# Side-chain replacements in a minibinder against a YCII-related protein

The site on this YCII-related domain-containing protein from Alphaproteobacteria posed a problem of mixed chemistry. Small hydrophobic side chains lay among charges of both signs and exposed backbone, so a binder had to cover nonpolar surface without leaving polar groups unpartnered.

The target sequence was: MLFVIYGIDKPDSPIRNRLIDQHRAHMDAGPIPVVASGPLMDDQGEQMVGSIIIVDCENRRTVDQVMVDEPFNVAGLYESLTINRWHQRVGKTWGASRKRVSVKLA

The starting binder, 90 residues with three helices, was: MDEEIERLVREFLLIIRAKRALARAAKALRDEMEAEGASEEEIEPPAEEFMEIHAELDARRVRVFAELRERMRAAGEEISQSDLYRLDQN

Predicted structure:
């Protein structure tokens, strides 16, 4: 199951440059598999103005939980942030096998 | 060994819960300061303190999961971080 995380930065925010390493660590050391990710750019390709992140995840609640404490989101970078389930109709199919884990807590 | 796996799972869950609580507190403080007319210069120092604590918790999350995954694999099992986030929902 795929979700698209689409963020638009507040104008002229310094937060992206300040926290890019923390953002990458949060997403890349990966609570959920990221199948595609990158900044949105202005038309000149000079400034990063947002984010697109596509994740392979079982349910929306997990995606929401990961984004609640995601560094850009916590710091207030985004003017808008939307998360939608995405059906890939065209192109190479994305997805990863999931393994079931049985864990008992006392 | 089952006890060590259970301890590491519990520690991971506590870390992600602490990060979520921290994120909510950071947002609440920012919202309160903005409502009181604080400038971005006034908001930035406490926001940076929250982000430092968040980064420490995130690094610890990664280390705890690495240890948990190693022990699970030694027991013939595989685990992902998303499995642990699902466990937190239940």
């Amino acid at each position: 199951m795929l979700f698209v995380i689409y963020g638009i930065d507040k104008p002229d925010s310094p937060i992206r440059n300040r926290l890019i390493d923390q953002h990458r660590a949060h997403m890349d050391a990966g609570p959920i598999p990221v199948v595609a990710s990158g900044p949105l750019m202005d038309d000149q390709g000079e400034q990063m103005v947002g984010s697109i992140i596509i994740v392979d995840c079982e349910n929306r609640r997990t995606v929401d939980q990961v984004m609640v404490d995601e560094p850009f989101n916590v710091a207030g970078l985004y003017e808008s942030l939307t998360i939608n389930r995405w059906h890939q109709r065209v192109g190479k199919t994305w997805g990863a096998s999931r393994k079931r884990v049985s864990v008992k807590l006392a | 060994m089952d006890e060590e796996i259970e301890r590491l799972v519990r520690e991971f869950l506590l870390i992600i819960r602490a990060k979520r609580a921290l994120a909510r507190a950071a947002k609440a403080l920012r919202d309160e300061m903005e409502a009181e007319g604080a400038s971005e210069e006034e908001i930035e120092p406490p926001a940076e303190e929250f982000m430092e604590i968040h980064a420490e918790l995130d690094a610890r999350r990664v280390r705890v999961f690495a240890e948990l995954r190693e022990r699970m694999r030694a027991a013939g099992e595989e685990i992902s971080q998303s499995d642990l986030y699902r466990l937190d929902q239940n």

All structures, and every gain, loss or lack of change in binding, were computed rather than measured. Each variant was compared with the parent sequence, the best design up to that point. Replacements were always made in the binder.

## A23S, D58A and Q81W

A23, in helix 1, rested on target V68, D69 and V74. D58, in helix 2, grazed target A25 and H26, while Q81, in helix 3, hydrogen-bonded to the target backbone at A29 and G30 and lay against P31. Replacing all three was predicted to diminish binding. No reliable complex emerged, leaving the cause unresolved.

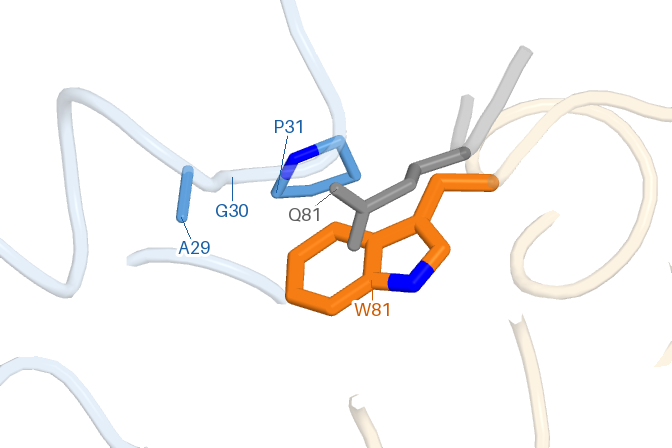
Q81W beside target A29, G30 and P31, with the old side chain gray, the new one orange and target residues blue. Dashes in these pictures mark polar contacts in a single prediction; the discussion ignores those that don't recur across predictions.

## A47I and S82E

A47, in helix 2, had no lasting partner, and S82, in helix 3, shared a backbone hydrogen bond with target P31. This variant was more likely to bind, by the model, and became the parent sequence. I47 reached target A75, whereas E82 only skimmed P31 and its surroundings. Added nonpolar contact may have helped, as may a new salt bridge from binder E34 to target K10.

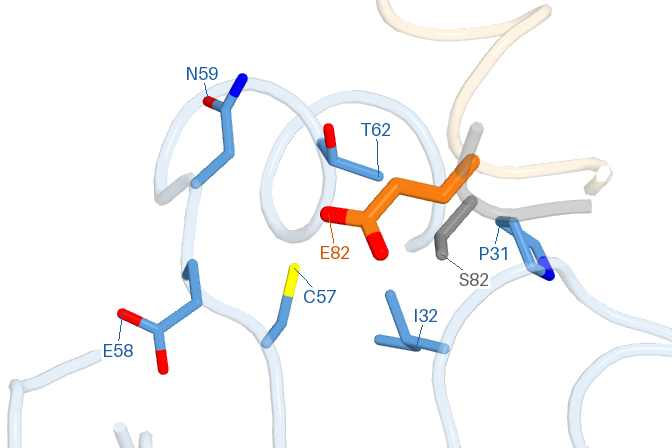
S82E near target P31, E58, N59 and T62.

## E11G, A23R and M51L

In helix 1, E11 made no regular contact and A23 touched target D69 and V74; M51, in helix 2, covered target P71 and V74. Predicted binding diminished sharply, and the binder could not be placed with confidence. Arginine may have crowded the space alanine occupied, or glycine may have loosened the helix.

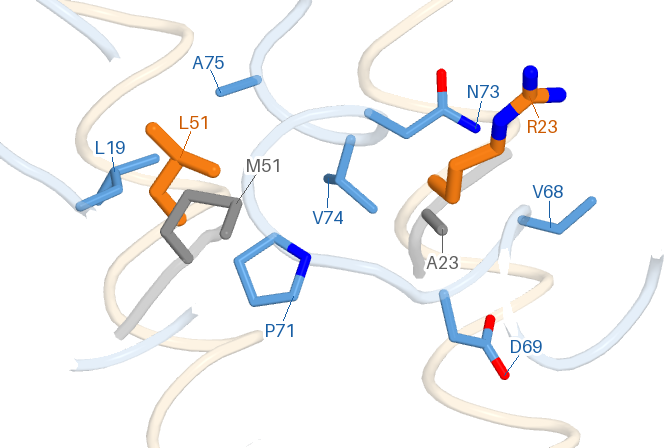
M51L and A23R among target L19, D69, P71 and V74.

## A23K, I47A and Q81E

These replacements altered A23 against target D69 and V74, I47 against target A75, and Q81 against target A29 and P31. The model rated the variant much less likely to bind and gave no dependable arrangement. Plausibly, lysine was too long, alanine too short, or glutamate unsuited to nearby backbone carbonyls.

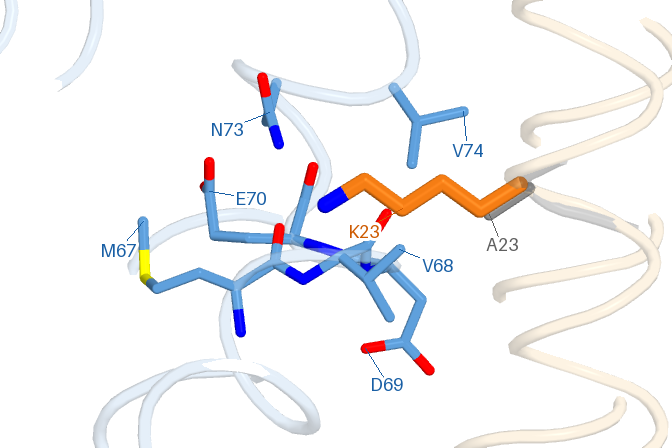
A23K near target V68, D69 and V74, with the variant laid onto the earlier design's pose.

## E44Q, E48D and M51L

Along helix 2, E44 formed a salt bridge with target R18, E48 brushed the same arginine, and M51 lay on target P71 and V74. The combination was predicted to boost binding and was carried forward. Q44 only grazed R18 and D48 had no consistent partner, but L51 settled against target L19, V74 and A75. Binder H54 also gained a hydrogen bond to target D69. Branched leucine may have suited this hydrophobic patch, suggesting that its companions had caused the earlier loss with M51L.

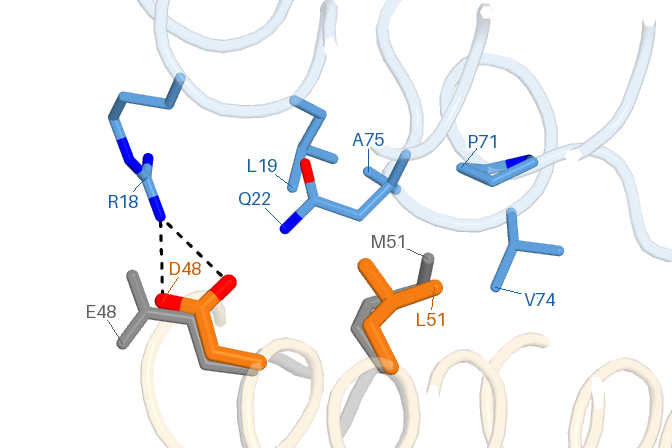
M51L and E48D beside target R18, L19, V74 and A75.

## L51Y, E82I and R86E

L51 occupied the target patch of L19, V74 and A75, while E82 and R86, in helix 3, lightly touched the region around target E58 and T62. A large drop in predicted binding followed. Y51 hydrogen-bonded to target Q22 but left V74 and A75, and binder H54 lost a bond to target D69. I82 met target P31 and I32, and E86 remained peripheral. Tyrosine may have been too bulky for the patch.

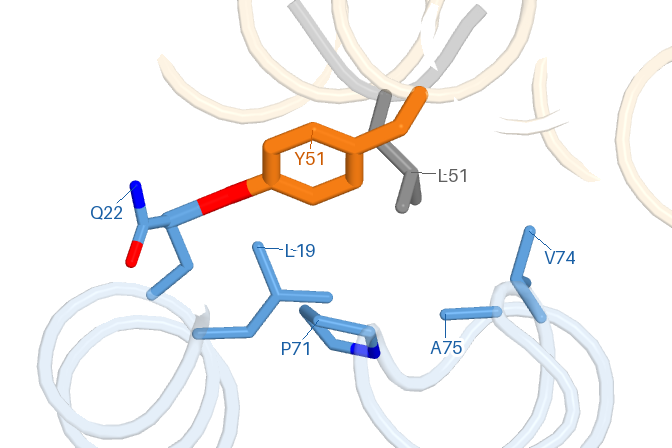
L51Y among target L19, Q22, P71, V74 and A75.

## K19R, R30N and L51S

In helix 1, K19 paired with target D69, and R30 contacted target A75 and G76 close to the like charge of K10. L51 covered target L19, V74 and A75. By the model, this variant was far less likely to bind, and its placement was uncertain. Small, polar serine was a plausible culprit, since it would leave hydrophobic surface uncovered.

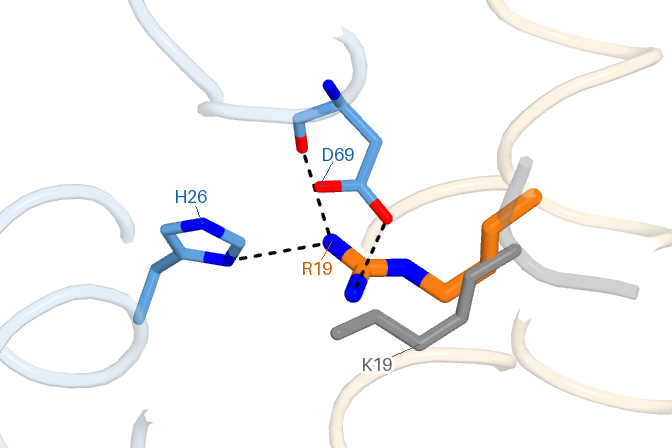
K19R beside target H26 and D69.

## K27R and R30N

K27, in helix 1, had no stable contact, while R30 bonded to the backbone of target A75 and lay near K10. The pair boosted predicted binding and entered the parent sequence. R27 hydrogen-bonded to the side chain and backbone of target N73 and lay across V74. N30 kept the A75 bond without a positive charge. Either the added contacts or reduced repulsion could have contributed.

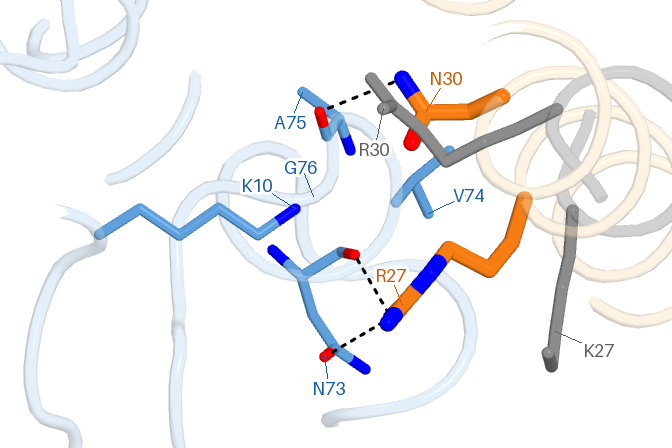
R30N and K27R near target K10, N73, V74 and A75.

## R24D and R69K

Binder R24, in helix 1, leaned on target V68; binder R69, in helix 2, had no regular partner. These replacements were predicted to diminish binding greatly. Neither new residue held a contact, and binder R27 exchanged its bonds to target N73 for one to the V68 backbone. Short aspartate probably could not cover valine as arginine had, and brought negative charge toward target D69.

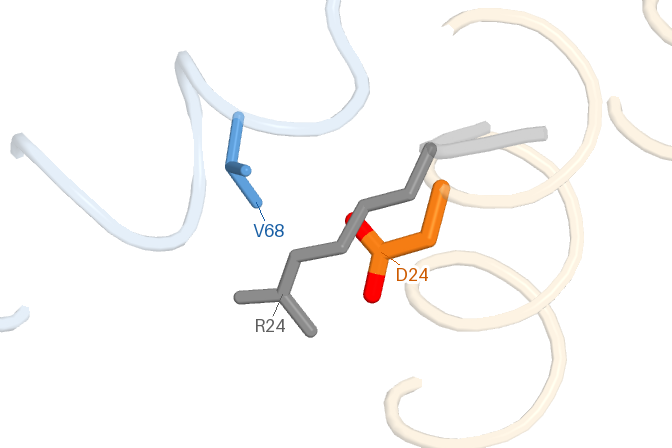
R24D beside target V68.

## I16R, K19R and N30R

Within helix 1, I16 lacked a steady contact, K19 formed a salt bridge with target D69, and N30 bonded to the backbone of target A75. The model made binding much less likely. R16 skimmed target Q65 and D69, R19 bonded to target H26 and touched D69 without a salt bridge, and R30 again approached target K10. Binder A23 slipped off target V68 and D69. Neighboring arginines at 16 and 19 may have disturbed this acidic site.

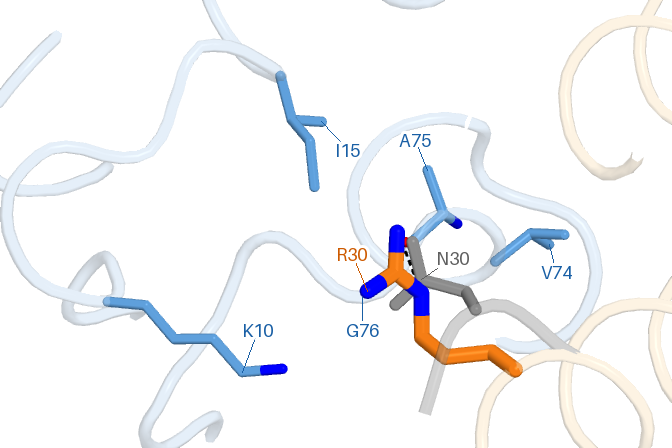
N30R near target K10, A75 and G76.

## K19R, N30R and D58L

K19 again began paired with target D69 and N30 with target A75, while D58 scarcely reached target A29. Here the replacements were predicted to boost binding, and all were retained. R19 engaged both H26 and the charge of D69 on the target, R30 kept the A75 bond despite nearby K10, and L58 covered target A25 and A29. The preceding variant shared both arginines, so the contrast pointed to adding L58, keeping I16, or both. Leucine plausibly suited two alanines better than aspartate did.

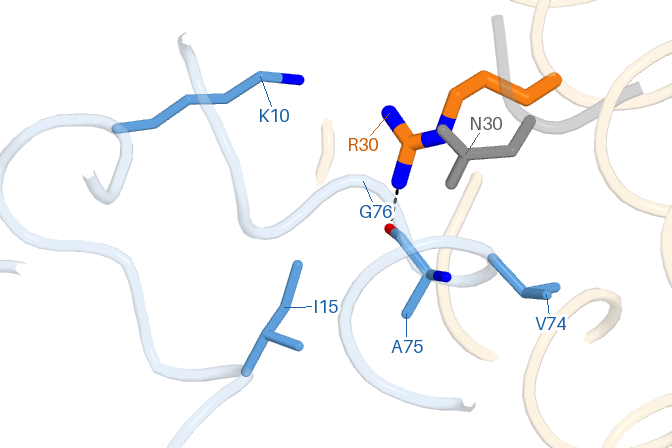
N30R beside target K10, V74 and A75.

## H54W and R86H

H54, in helix 2, bonded to the side chain and backbone of target D69 and rested on P71; R86 touched target N59. Binding was far less likely in the model. W54 kept the backbone bond and reached target V74, but lost the D69 side-chain bond and P71. H86 bonded to N59. The larger ring may have spoiled a close polar fit, and binder L51 also lost target V74.

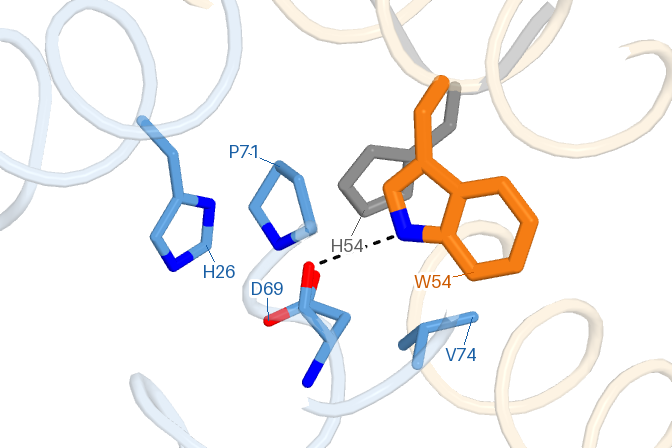
H54W among target H26, D69, P71 and V74.

## R30H, L58G and R61M

R30 bonded to the backbone of target A75, L58 covered target A25 and A29, and binder R61, in helix 2, bonded to the A29 backbone. Together these replacements strongly diminished predicted binding. H30 preserved its bond, but G58 lost contact and M61 touched A29 without bonding. The binder R19 salt bridge to target D69 also disappeared. Glycine probably sacrificed both packing and helix stability.

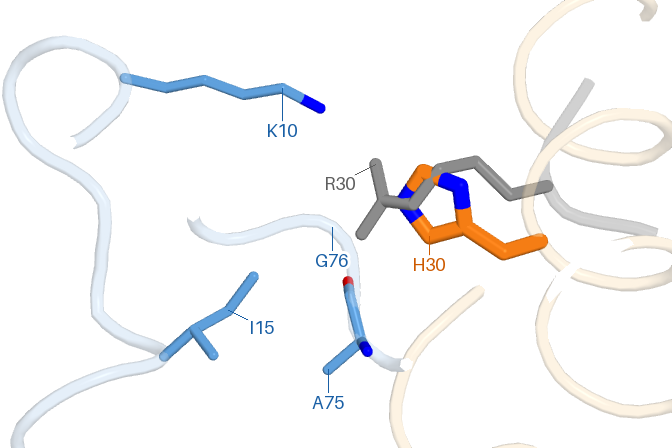
R30H near target K10, A75 and G76.

## R27L, L58N and R86E

R27 bonded to the backbone of target V68, L58 lay over target A25 and A29, and R86 met target N59. The resulting variant was much less likely to bind, by the model. L27 touched target V74, N58 bonded to the A25 backbone, and E86 paired with target R100. These contacts apparently did not offset those surrendered, including a bond from binder H54 to target D69.

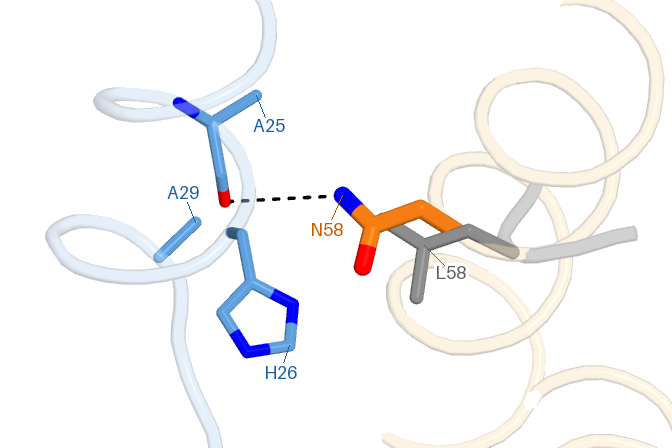
L58N beside target A25, H26 and A29.

## A23M, Q44Y and Y85M

A23 sat against target D69 and V74, Q44 hydrogen-bonded to target R18, and Y85, in helix 3, lay on target P31, T62 and Q65. Predicted binding fell steeply. Both methionines kept their predecessors' partners, while Y44 spread over target P14, I15 and R18 without the hydrogen bond. Binder I47 and L51 lost target A75 and V74, respectively, suggesting that added bulk had shifted helix 2.

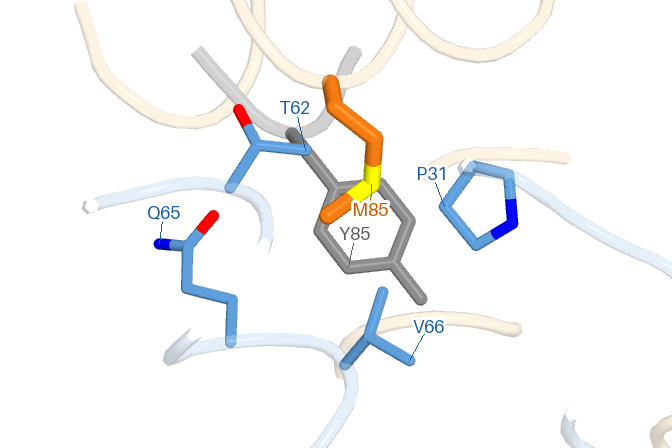
Y85M against target P31, T62, Q65 and V66.

## A26F and Q81Y

A26, in helix 1, only just reached target V74, and Q81 bonded to the backbone of target A29 beside P31. The model predicted greatly diminished binding. F26 pressed on V74, and Y81 kept the bond while covering target A29 to P31. However, binder I47, D48 and L51 lost target A75, R18 and V74, respectively. Phenylalanine may have displaced helix 2 from the hydrophobic patch.

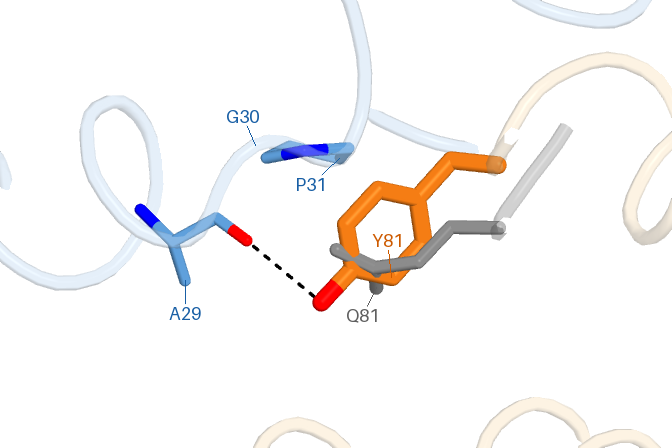
Q81Y beside target A29, G30 and P31.

## Q44I, H54N and L58Y

In helix 2, Q44 bonded to target R18, H54 engaged target D69 and P71, and L58 covered target A25 and A29. This set made binding far less likely, according to the model. I44 lay on target P14, I15 and R18, and N54 hardly reached D69. Y58 bonded to the target backbone, while binder R61 and Q81 lost their bonds to A29. Asparagine may have been too short, and tyrosine may have crowded its neighbors.

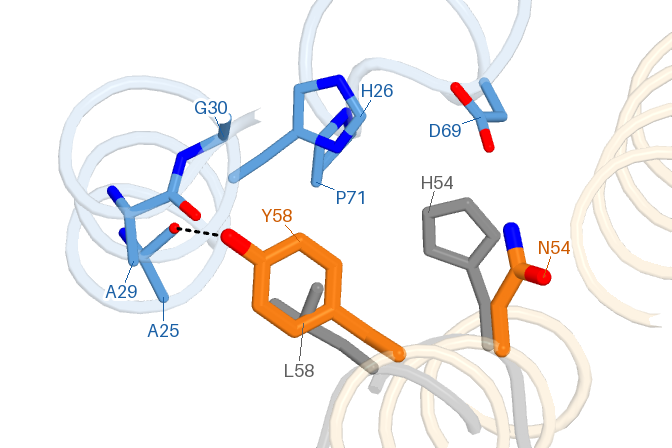
L58Y and H54N near target A25, A29, D69 and P71.

## Q44L, L58A and Q81R

Q44 was bonded to target R18, L58 rested on target A25 and A29, and Q81 contacted target A29 and P31. The replacements were predicted to diminish binding substantially. L44 touched R18 without bonding, A58 reached only A25, and R81 moved to the backbone of target G30. Binder R19 and H54 each lost an interaction with target D69, so the disturbance appeared to spread beyond the replaced positions.

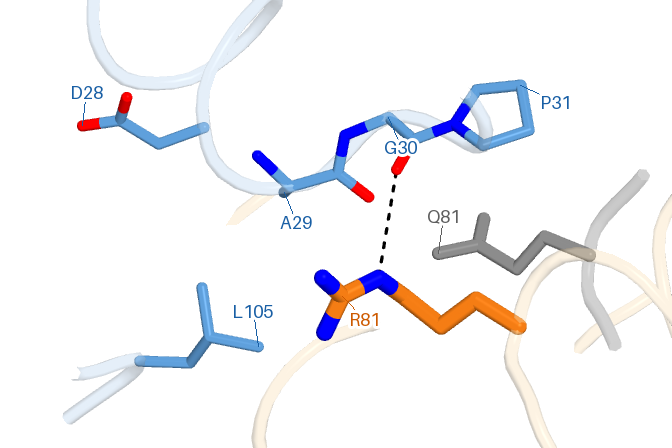
Q81R near target D28, A29, G30 and P31.

## The resulting design and the preferences of the site

The best design came from the K19R, N30R and D58L variant. It carried K19R, K27R, E44Q, A47I, E48D, M51L, D58L and S82E, with position 30 restored to arginine. By the model it was far more likely to bind than the starting binder, and its interface was predicted with confidence.

Its sequence was: MDEEIERLVREFLLIIRARRALARAARALRDEMEAEGASEEEIQPPIDEFLEIHAELLARRVRVFAELRERMRAAGEEISQEDLYRLDQN

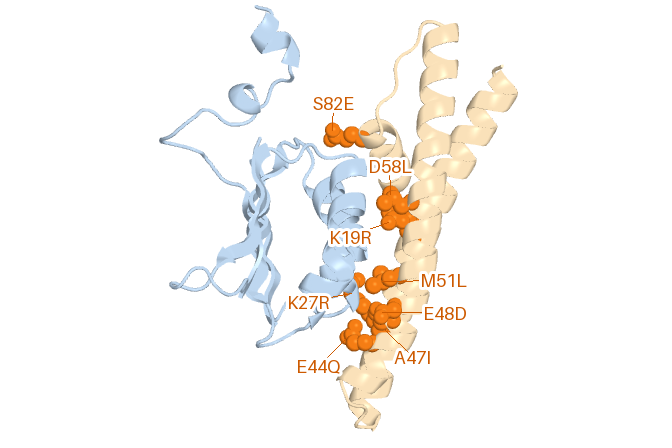
The final complex, with the target pale blue, the binder pale orange and side chains that differ from the start as orange spheres.

Because replacements came in groups, individual preferences remained inferences. The predictions favored medium-sized aliphatic side chains on helix 2: I47 against target A75, L51 against target L19, P71 and V74, and L58 over target A25 and A29. Every variant that replaced the small binder A23 fared worse.

Around these contacts, the predictions favored well-matched polar groups. Binder R19 and H54 held target D69, while Q44 and D48 met target R18. Binder R27, R30 and R61 bonded to exposed target backbone, although asparagine also served at position 30. On helix 3, Q81 bonded to the backbone of target A29, and Y85, D88 and Q89 gathered around target Q65.

The predictions disfavored variants with aromatic bulk at binder positions 26, 51, 54, 58 or 81, smaller or polar substitutes for the leucines, hydrophobic residues at 44, arginine at 16 or aspartate at 24. New contacts generally brought no predicted benefit when they came at the expense of those to target D69 or the patch around V74.